# Designing a minibinder against a beta-xylosidase domain protein

The target is a beta-xylosidase C-terminal Concanavalin A-like domain-containing protein from Actinomycetes.

Target sequence, possibly a single domain: MTARRGWLTLRARGASPGAPDVTLVGRRQQHPSCQVRTLVDPTDGHGGLVVRLDGRHHYGIEAGGGEVRVVARIGSVLSTLATCPVGAGPVRLRIEVLAPSPGDWHPAKEPDLLRLGVEGPDGVFEVLAELDGRYLSTEVAGGFTGRVIGRYAARGTVAFDWFDYESR

Starting binder: MLTMEELAEIIRENLGSAVIIIDPEGDKVRVTVEYEEDGEEREAVAIVPSGKEVLEKAGINADAVDN

In silico complex, binder last:
């Protein structure tokens, strides 16, 4: 079987969303405001983009099964917060992280905001959910880690053509 | 600090549960793998020329890692 050229292929080994076995390739969030985008092919699986503080605190935008879903894990709560049908084939996904004031972000005073959604062929961002960034902070979750933003597979095999991180 | 080969082995042994973090480090990259071994959280780090190369040595199709 020949590997898919020009794509990153991830394979999930866990049984369900939120399990510690979700395969993730990412990078640390390095700016108070940033955006990430990817082109994902969910034909043989479920996967997408995630902003993760740890295994129990993460927000994701996940393509698979003919739809895109916003999924949130906050401690023991795991929920699908929005869905949108999509056509067959690759889907563009985007997460924007928006600090209250560029360069002045402080979680104790104002939380950042995460916008998760899809992009059309014209580049227009359809926001499916806006989520409170406070729940992806060590003040809420504990521990000593920063956020990781990246590509993940929740079920089966998921391929990604490109990934883009930009400060905002 | 590990070699590229040592890090790739850890990734290969922990696919499906490892979190792989690739960050800029000058003209190279820092690759961090967070994983669980014997019920304990572990972390392994290497500074390497390419994250793509580490993932390929671990058996991951990684043509688009650096995109």
């Amino acid at each position: 079987m020949t590997a898919r050229r020009g794509w990153l292929t991830l394979r999930a080994r866990g049984a369900s969303p939120g399990a510690p076995d979700v395969t993730l390739v990412g990078r640390r969030q390095q700016h108070p405001s940033c955006q990430v985008r990817t082109l994902v092919d969910p034909t043989d699986g479920h996967g997408g983009l995630v902003v993760r503080l740890d295994g129990r605190h993460h927000y994701g935008i996940e393509a698979g099964g003919g739809e895109v879903r916003v999924v949130a894990r906050i401690g023991s709560v795991l929920s699908t917060l929005a869905t949108c049908p999509v056509g067959a084939g690759p889907v563009r996904l985007r997460i924007e992280v928006l600090a209250p004031s560029p360069g002045d972000w402080h979680p104790a005073k104002e939380p950042d905001l995460l916008r998760l959604g899809v992009e059309g062929p014209d580049g227009v961002f359809e926001v499916l959910a806006e989520l409170d960034g406070r729940y992806l902070s060590t003040e809420v979750a504990g521990g000593f880690t920063g956020r990781v933003i990246g590509r993940y597979a929740a079920r089966g095999t998921v391929a990604f053509d490109w990934f883009d991180y930009e400060s905002r | 600090m590990l070699t590229m080969e040592e890090l790739a082995e850890i990734i290969r042994e922990n696919l499906g549960s490892a979190v792989i973090i690739i960050d800029p480090e000058g003209d190279k990259v820092r690759v961090t793998v967070e994983y669980e071994e014997d019920g304990e959280e572990r972390e392994a780090v290497a500074i390497v020329p390419s994250g793509k190369e580490v993932l390929e040595k671990a058996g991951i199709n990684a043509d688009a890692v650096d995109n």

Nothing here is measured in a laboratory: structures are predicted, and each effect is judged by the model's score for the interface.

## The pairing strand and neighboring loops

The first mutant, p.Ile21Phe, alters a residue in the binder's first strand that rests against target Arg27, Arg28 and Val148. It is inferior by the score to the reference, meaning the best design so far, on which each mutant is built. The model cannot place it with confidence, so the idea that the ring is too bulky remains a guess.

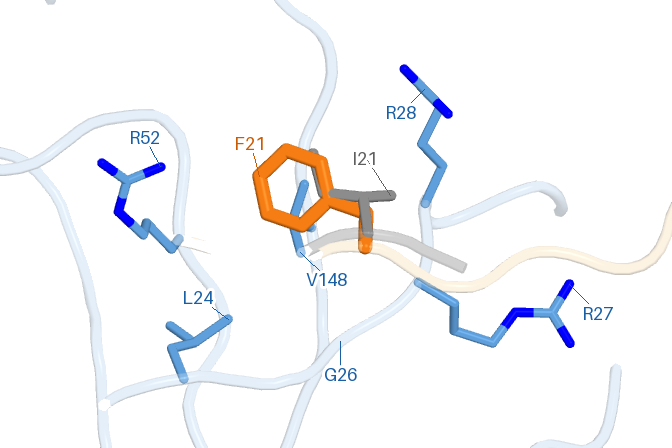
The p.Ile21Phe site, with the old side chain gray, the new one orange, and target residues including Arg27, Arg28 and Val148 blue. Only one of the repeated predictions is pictured each time, with dashes for its possible hydrogen bonds; the text counts only contacts that most of the models share.

In p.Glu43Arg+p.Asn67Phe, the original glutamate, on the third strand, grazes target Arg28, while the terminal asparagine hydrogen-bonds to the backbone of target Asp161 and lies against Trp162. The score is essentially unchanged, and the reference stays. Neither new residue holds a steady contact, suggesting that the old contacts contribute little here.

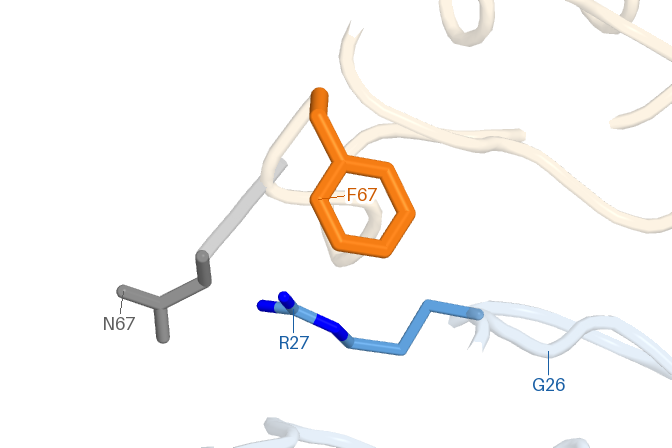
The p.Asn67Phe change with target Gly26 and Arg27, the old binder superimposed on the new pose.

The change p.Gly16Thr adds a side chain to a loop glycine whose backbone hydrogen-bonds to target Val22 and Thr23. This mutant ties with the reference and is set aside. Threonine loses those bonds and only brushes target Arg13 and Asp21, so the loop seems tolerant of rearrangement.

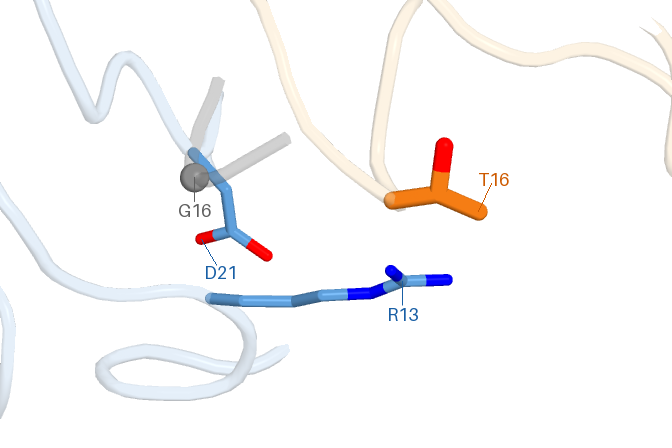
The p.Gly16Thr change with target Arg13 and Asp21, the old binder overlaid on the new pose.

With p.Gly16Tyr, an aromatic residue replaces the same glycine beside target Val22 and Thr23. The score again stays about level, and glycine remains. Tyrosine makes only glancing contact with target Arg13, Asp21 and Thr23; like threonine, it apparently finds no pocket to fill.

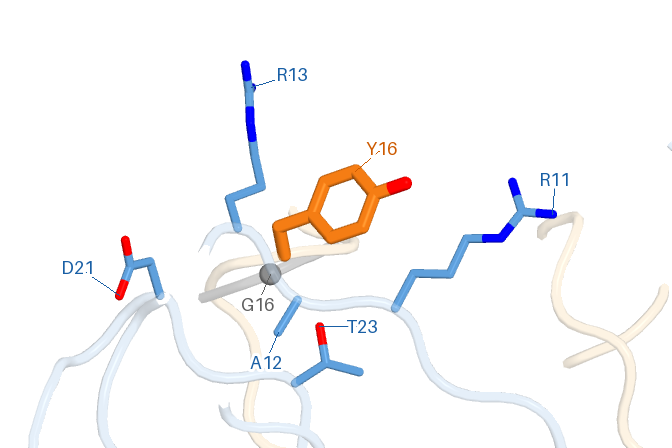
The p.Gly16Tyr site near target Arg13, Asp21 and Thr23.

The mutant p.Ile20Leu+p.Asn67His alters both strand and tail. Binder Ile20 pairs with the backbone of target Leu24 and Gly26 and touches Val25, while binder Asn67 meets target Asp161 and Trp162. The result is comparable by the score, and neither change is kept. Leucine preserves the strand contacts and adds target Val22, while histidine pairs with the backbone of target Phe163 and Tyr165. The tail gives up hydrogen bonds to target Gly6 and Arg151, so gains and losses may cancel.

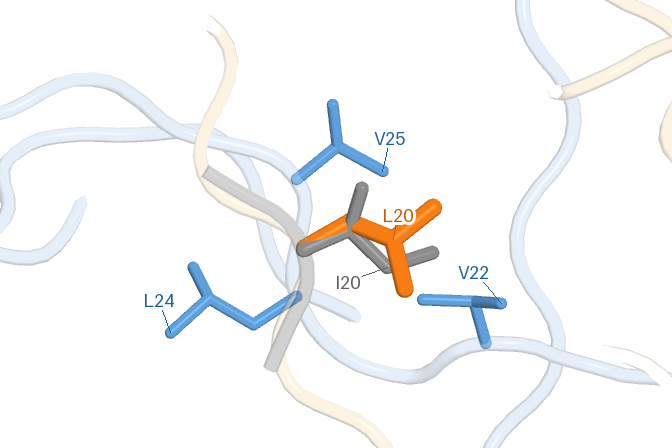
The p.Ile20Leu site with target Val22, Leu24 and Val25.

In p.Leu15Ile, a loop leucine lying against target Arg13 becomes its beta-branched isomer. The mutant is superior by the score and becomes the reference. Isoleucine contacts target Pro20 and Asp21, and binder Ile60 also reaches that proline. Branching nearer the backbone may seat the loop more favorably.

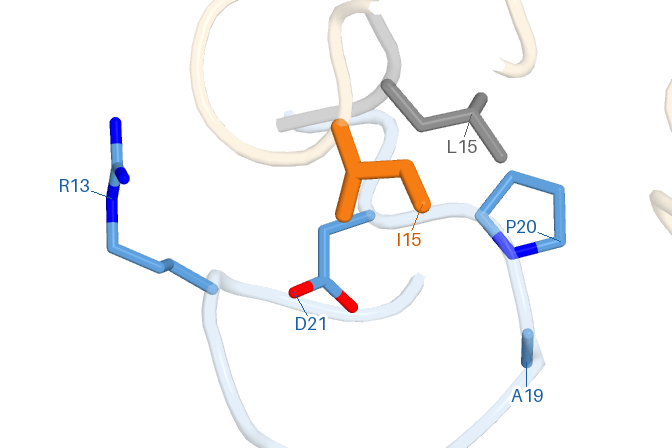
The p.Leu15Ile site with target Arg13, Pro20 and Asp21.

The change p.Ala18Val enlarges a first-strand residue whose backbone hydrogen-bonds to target Thr23. By the score it is far superior, and it is carried forward. Valine pairs with the backbone of target Val22 and Leu24 and leans on Thr23. Binder Gly16 and Ser17 now bond to target Val22, while binder Ile15 leaves target Pro20 and Asp21. Valine favors extended backbones, which probably helps lengthen the pairing between the chains.

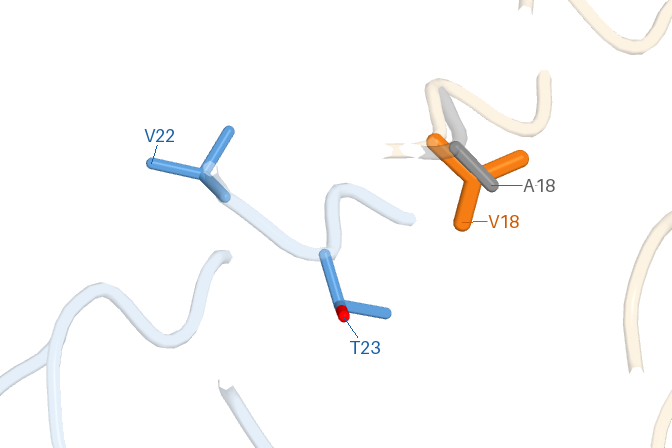
The p.Ala18Val site beside target Val22 and Thr23.

## The tail, the helices and the strand edge

The mutant p.Met4Gln+p.Ala64Gly changes a first-helix methionine with no lasting target contact and a tail alanine that touches target Trp7 and hydrogen-bonds to Arg151. It proves superior by the score, and both changes enter the reference. Glutamine makes no steady contact either, while glycine keeps the bond to target Arg151 and pairs with the Trp7 backbone. Glycine's flexibility may permit this fit, although neither change is tested alone.

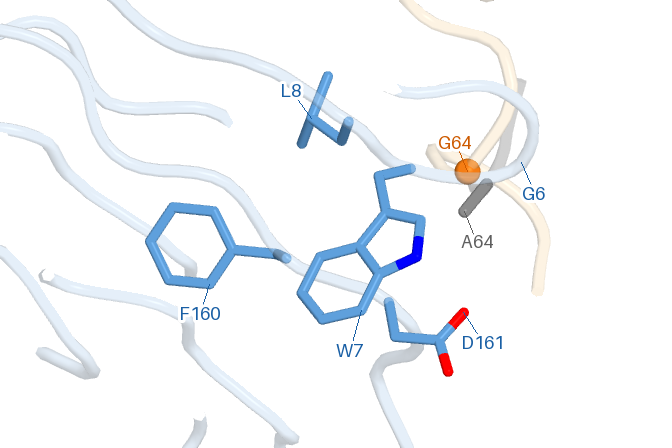
The p.Ala64Gly site with target Gly6, Trp7 and Leu8.

In p.Val18Phe, a ring replaces the valine that pairs with target Val22 and Leu24 and touches Thr23. The score rates this mutant far inferior. Phenylalanine pairs with target Asp21 and Thr23 instead, and binder Gly16 and Ser17 lose their bonds to target Val22. The large side chain seems to push the strand out of register.

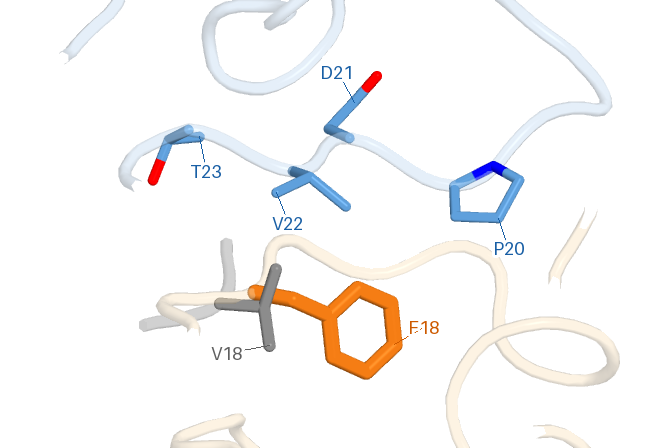
The p.Val18Phe site with target Pro20 through Thr23.

The change p.Gly64Gln puts a long polar side chain where the binder backbone bonds to target Trp7 and Arg151. It is inferior by the score, so glycine stays. Glutamine touches target Trp7 and hydrogen-bonds to Arg151, but the backbone pairing with Trp7 is gone. Alanine also lacks that pairing, suggesting that a side chain hinders close approach.

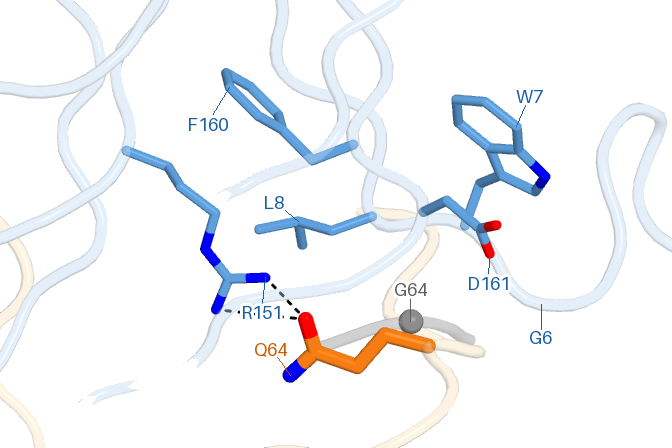
The p.Gly64Gln site among target Trp7, Arg151 and Phe160.

With p.Leu55Phe, a second-helix leucine resting on target Val25 becomes aromatic. The outcome is far inferior by the score. Phenylalanine still reaches that valine, but hydrogen bonds disappear between binder Asp23 and target Arg28, and between the tail and target Arg151. Extra bulk may shift how the whole binder sits.

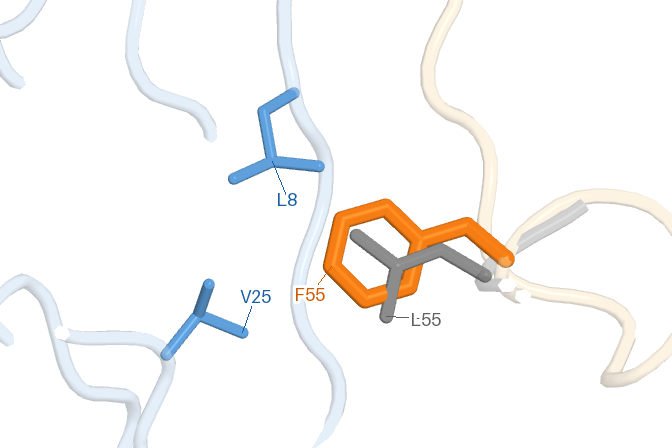
The p.Leu55Phe site with target Leu8 and Val25.

The mutant p.Asn61Trp replaces a tail asparagine that hydrogen-bonds to the backbones of target Arg4 and Thr9. It too is far inferior by the score. Tryptophan trades those bonds for contact with target Leu8, and binder Gly64 loses its bond to target Arg151. Hydrophobic contact appears a poor substitute for polar anchoring here.

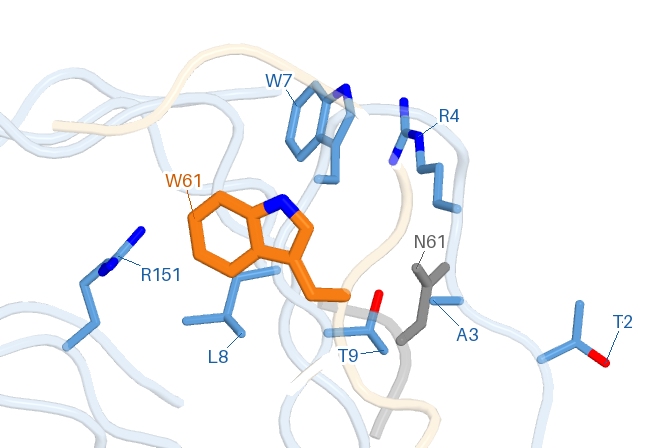
The p.Asn61Trp site with target Arg4, Leu8 and Thr9.

In p.Val18Ile, the valine alongside target Val22, Thr23 and Leu24 gains one carbon. By the score, the mutant is inferior. Its local contacts persist, but binder Leu55 parts from target Val25. Taken with alanine and phenylalanine, this suggests a narrow size optimum at valine.

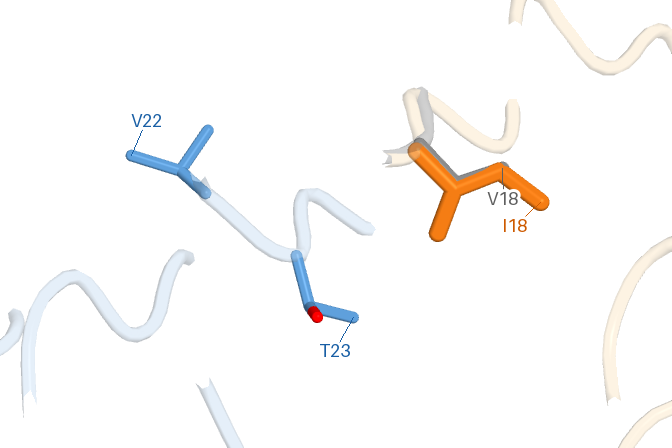
The p.Val18Ile site next to target Val22 and Thr23.

The mutant p.Asn61Ala+p.Asp63Ser shortens the asparagine bonded to target Arg4 and Thr9 and the aspartate bonded to target Gly6 and Trp7. Together the changes are far inferior by the score. The bonds to target Thr9 and Gly6 survive, but those to Arg4 and Trp7 vanish, and binder Val65 and Asn67 release target Arg151 and Trp162, respectively. The tail probably loosens, though neither change can be singled out.

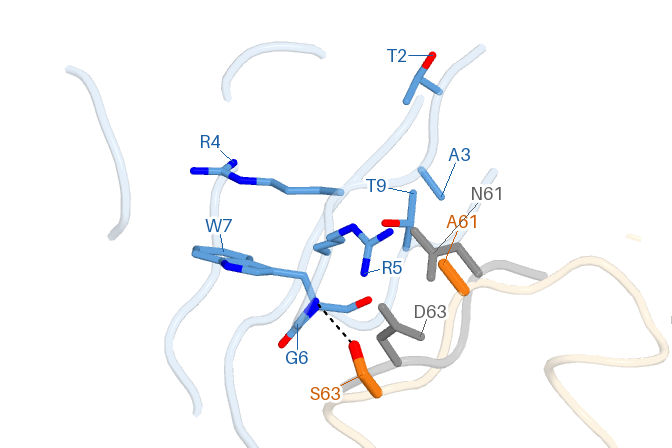
The p.Asn61Ala+p.Asp63Ser sites with target Arg4, Gly6, Trp7 and Thr9.

## Charged positions and flanking loops

The change p.Glu34Ala removes a second-strand carboxylate that forms a salt bridge with target Arg52. The mutant is inferior by the score. Alanine has no stable contact with the target, making the lost charge pair the likely cause.

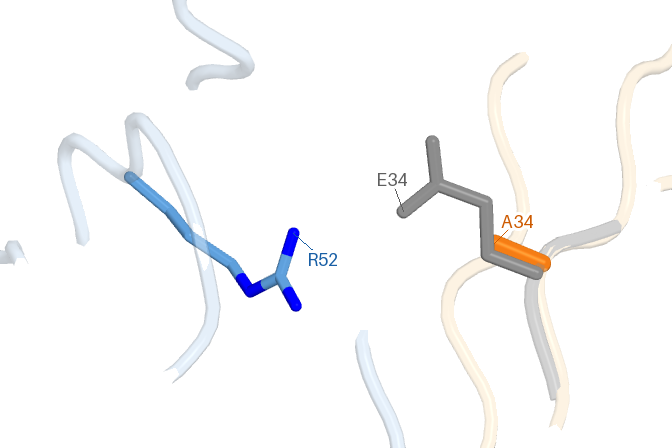
The p.Glu34Ala site with target Arg52.

In p.Glu25Asp, a first-strand glutamate without a steady target contact is shortened. The score marks it as inferior. Aspartate likewise has no partner, yet binder Val65 loses its bond to target Arg151 and binder Asn67 leaves target Trp162. Local contacts do not explain this result.

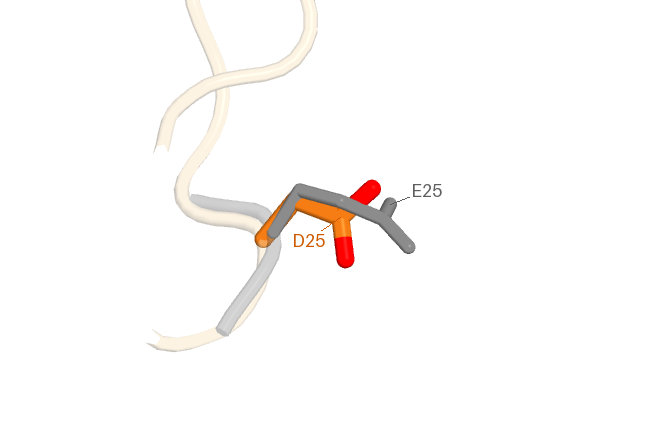
The p.Glu25Asp site, with no target residue near enough to draw.

The change p.Ala62Gly strips the methyl group from a tail residue in light contact with target Trp7 and Leu8. This mutant is far inferior by the score. Glycine still skims the tryptophan, but binder Ser17, Val65 and Asn67 lose contacts with target Val22, Arg151 and Trp162, respectively. Added flexibility at this position may unsettle the tail.

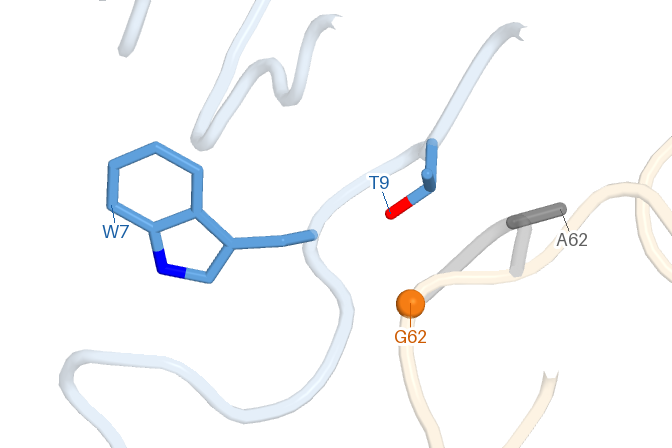
The p.Ala62Gly change with target Trp7 and Thr9, the old binder superimposed on the new pose.

The mutant p.Ile15Val trims a loop residue that, in the current reference, lies against target Arg11 and hydrogen-bonds through its backbone to Arg13. By the score it is far inferior. Valine keeps both interactions, although the tail loses contacts with target Arg151 and Trp162. The local contacts offer no clear explanation, but comparison with leucine and valine suggests that isoleucine's length and branching both matter.

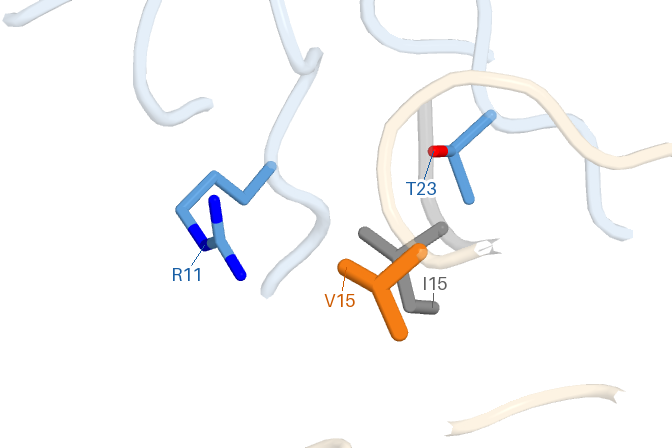
The p.Ile15Val site with target Arg11 and Thr23.

## The whole interface

The best design is p.Met4Gln+p.Leu15Ile+p.Ala18Val+p.Ala64Gly. It is far superior to the starting binder by the score, and its interface is predicted with confidence.

Final binder: MLTQEELAEIIRENIGSVVIIIDPEGDKVRVTVEYEEDGEEREAVAIVPSGKEVLEKAGINADGVDN

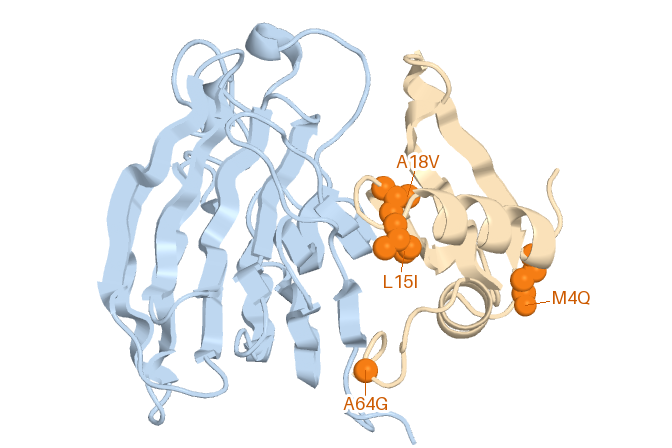
The final complex, with the target pale blue, the binder pale orange, and side chains that differ from the start as orange spheres.

The predictions favor a binder whose residues 16 to 22 pair, backbone to backbone, along target Val22 to Gly26. Aliphatic side chains of the proper size support this arrangement: isoleucine at binder positions 15 and 21, valine at 18 and leucine at 55. Acidic residues complement the nearby arginines, with binder Glu34 facing target Arg52 and the untested binder Asp23 facing target Arg28.

They also favor a tail that hydrogen-bonds along target Arg4 to Thr9 and to Arg151. This stretch does best with compact polar residues at binder positions 61 and 63, alanine at 62 and glycine at 64. Binder positions 16, 20, 43 and 67 appear more tolerant, at least in the starting design.

The changes to avoid, according to the predictions, are aromatic residues at binder positions 18, 21, 55 and 61, even modest enlargement of Val18, a long side chain at 64, loss of the charge at 34, and shortening at 15, 25 or 62.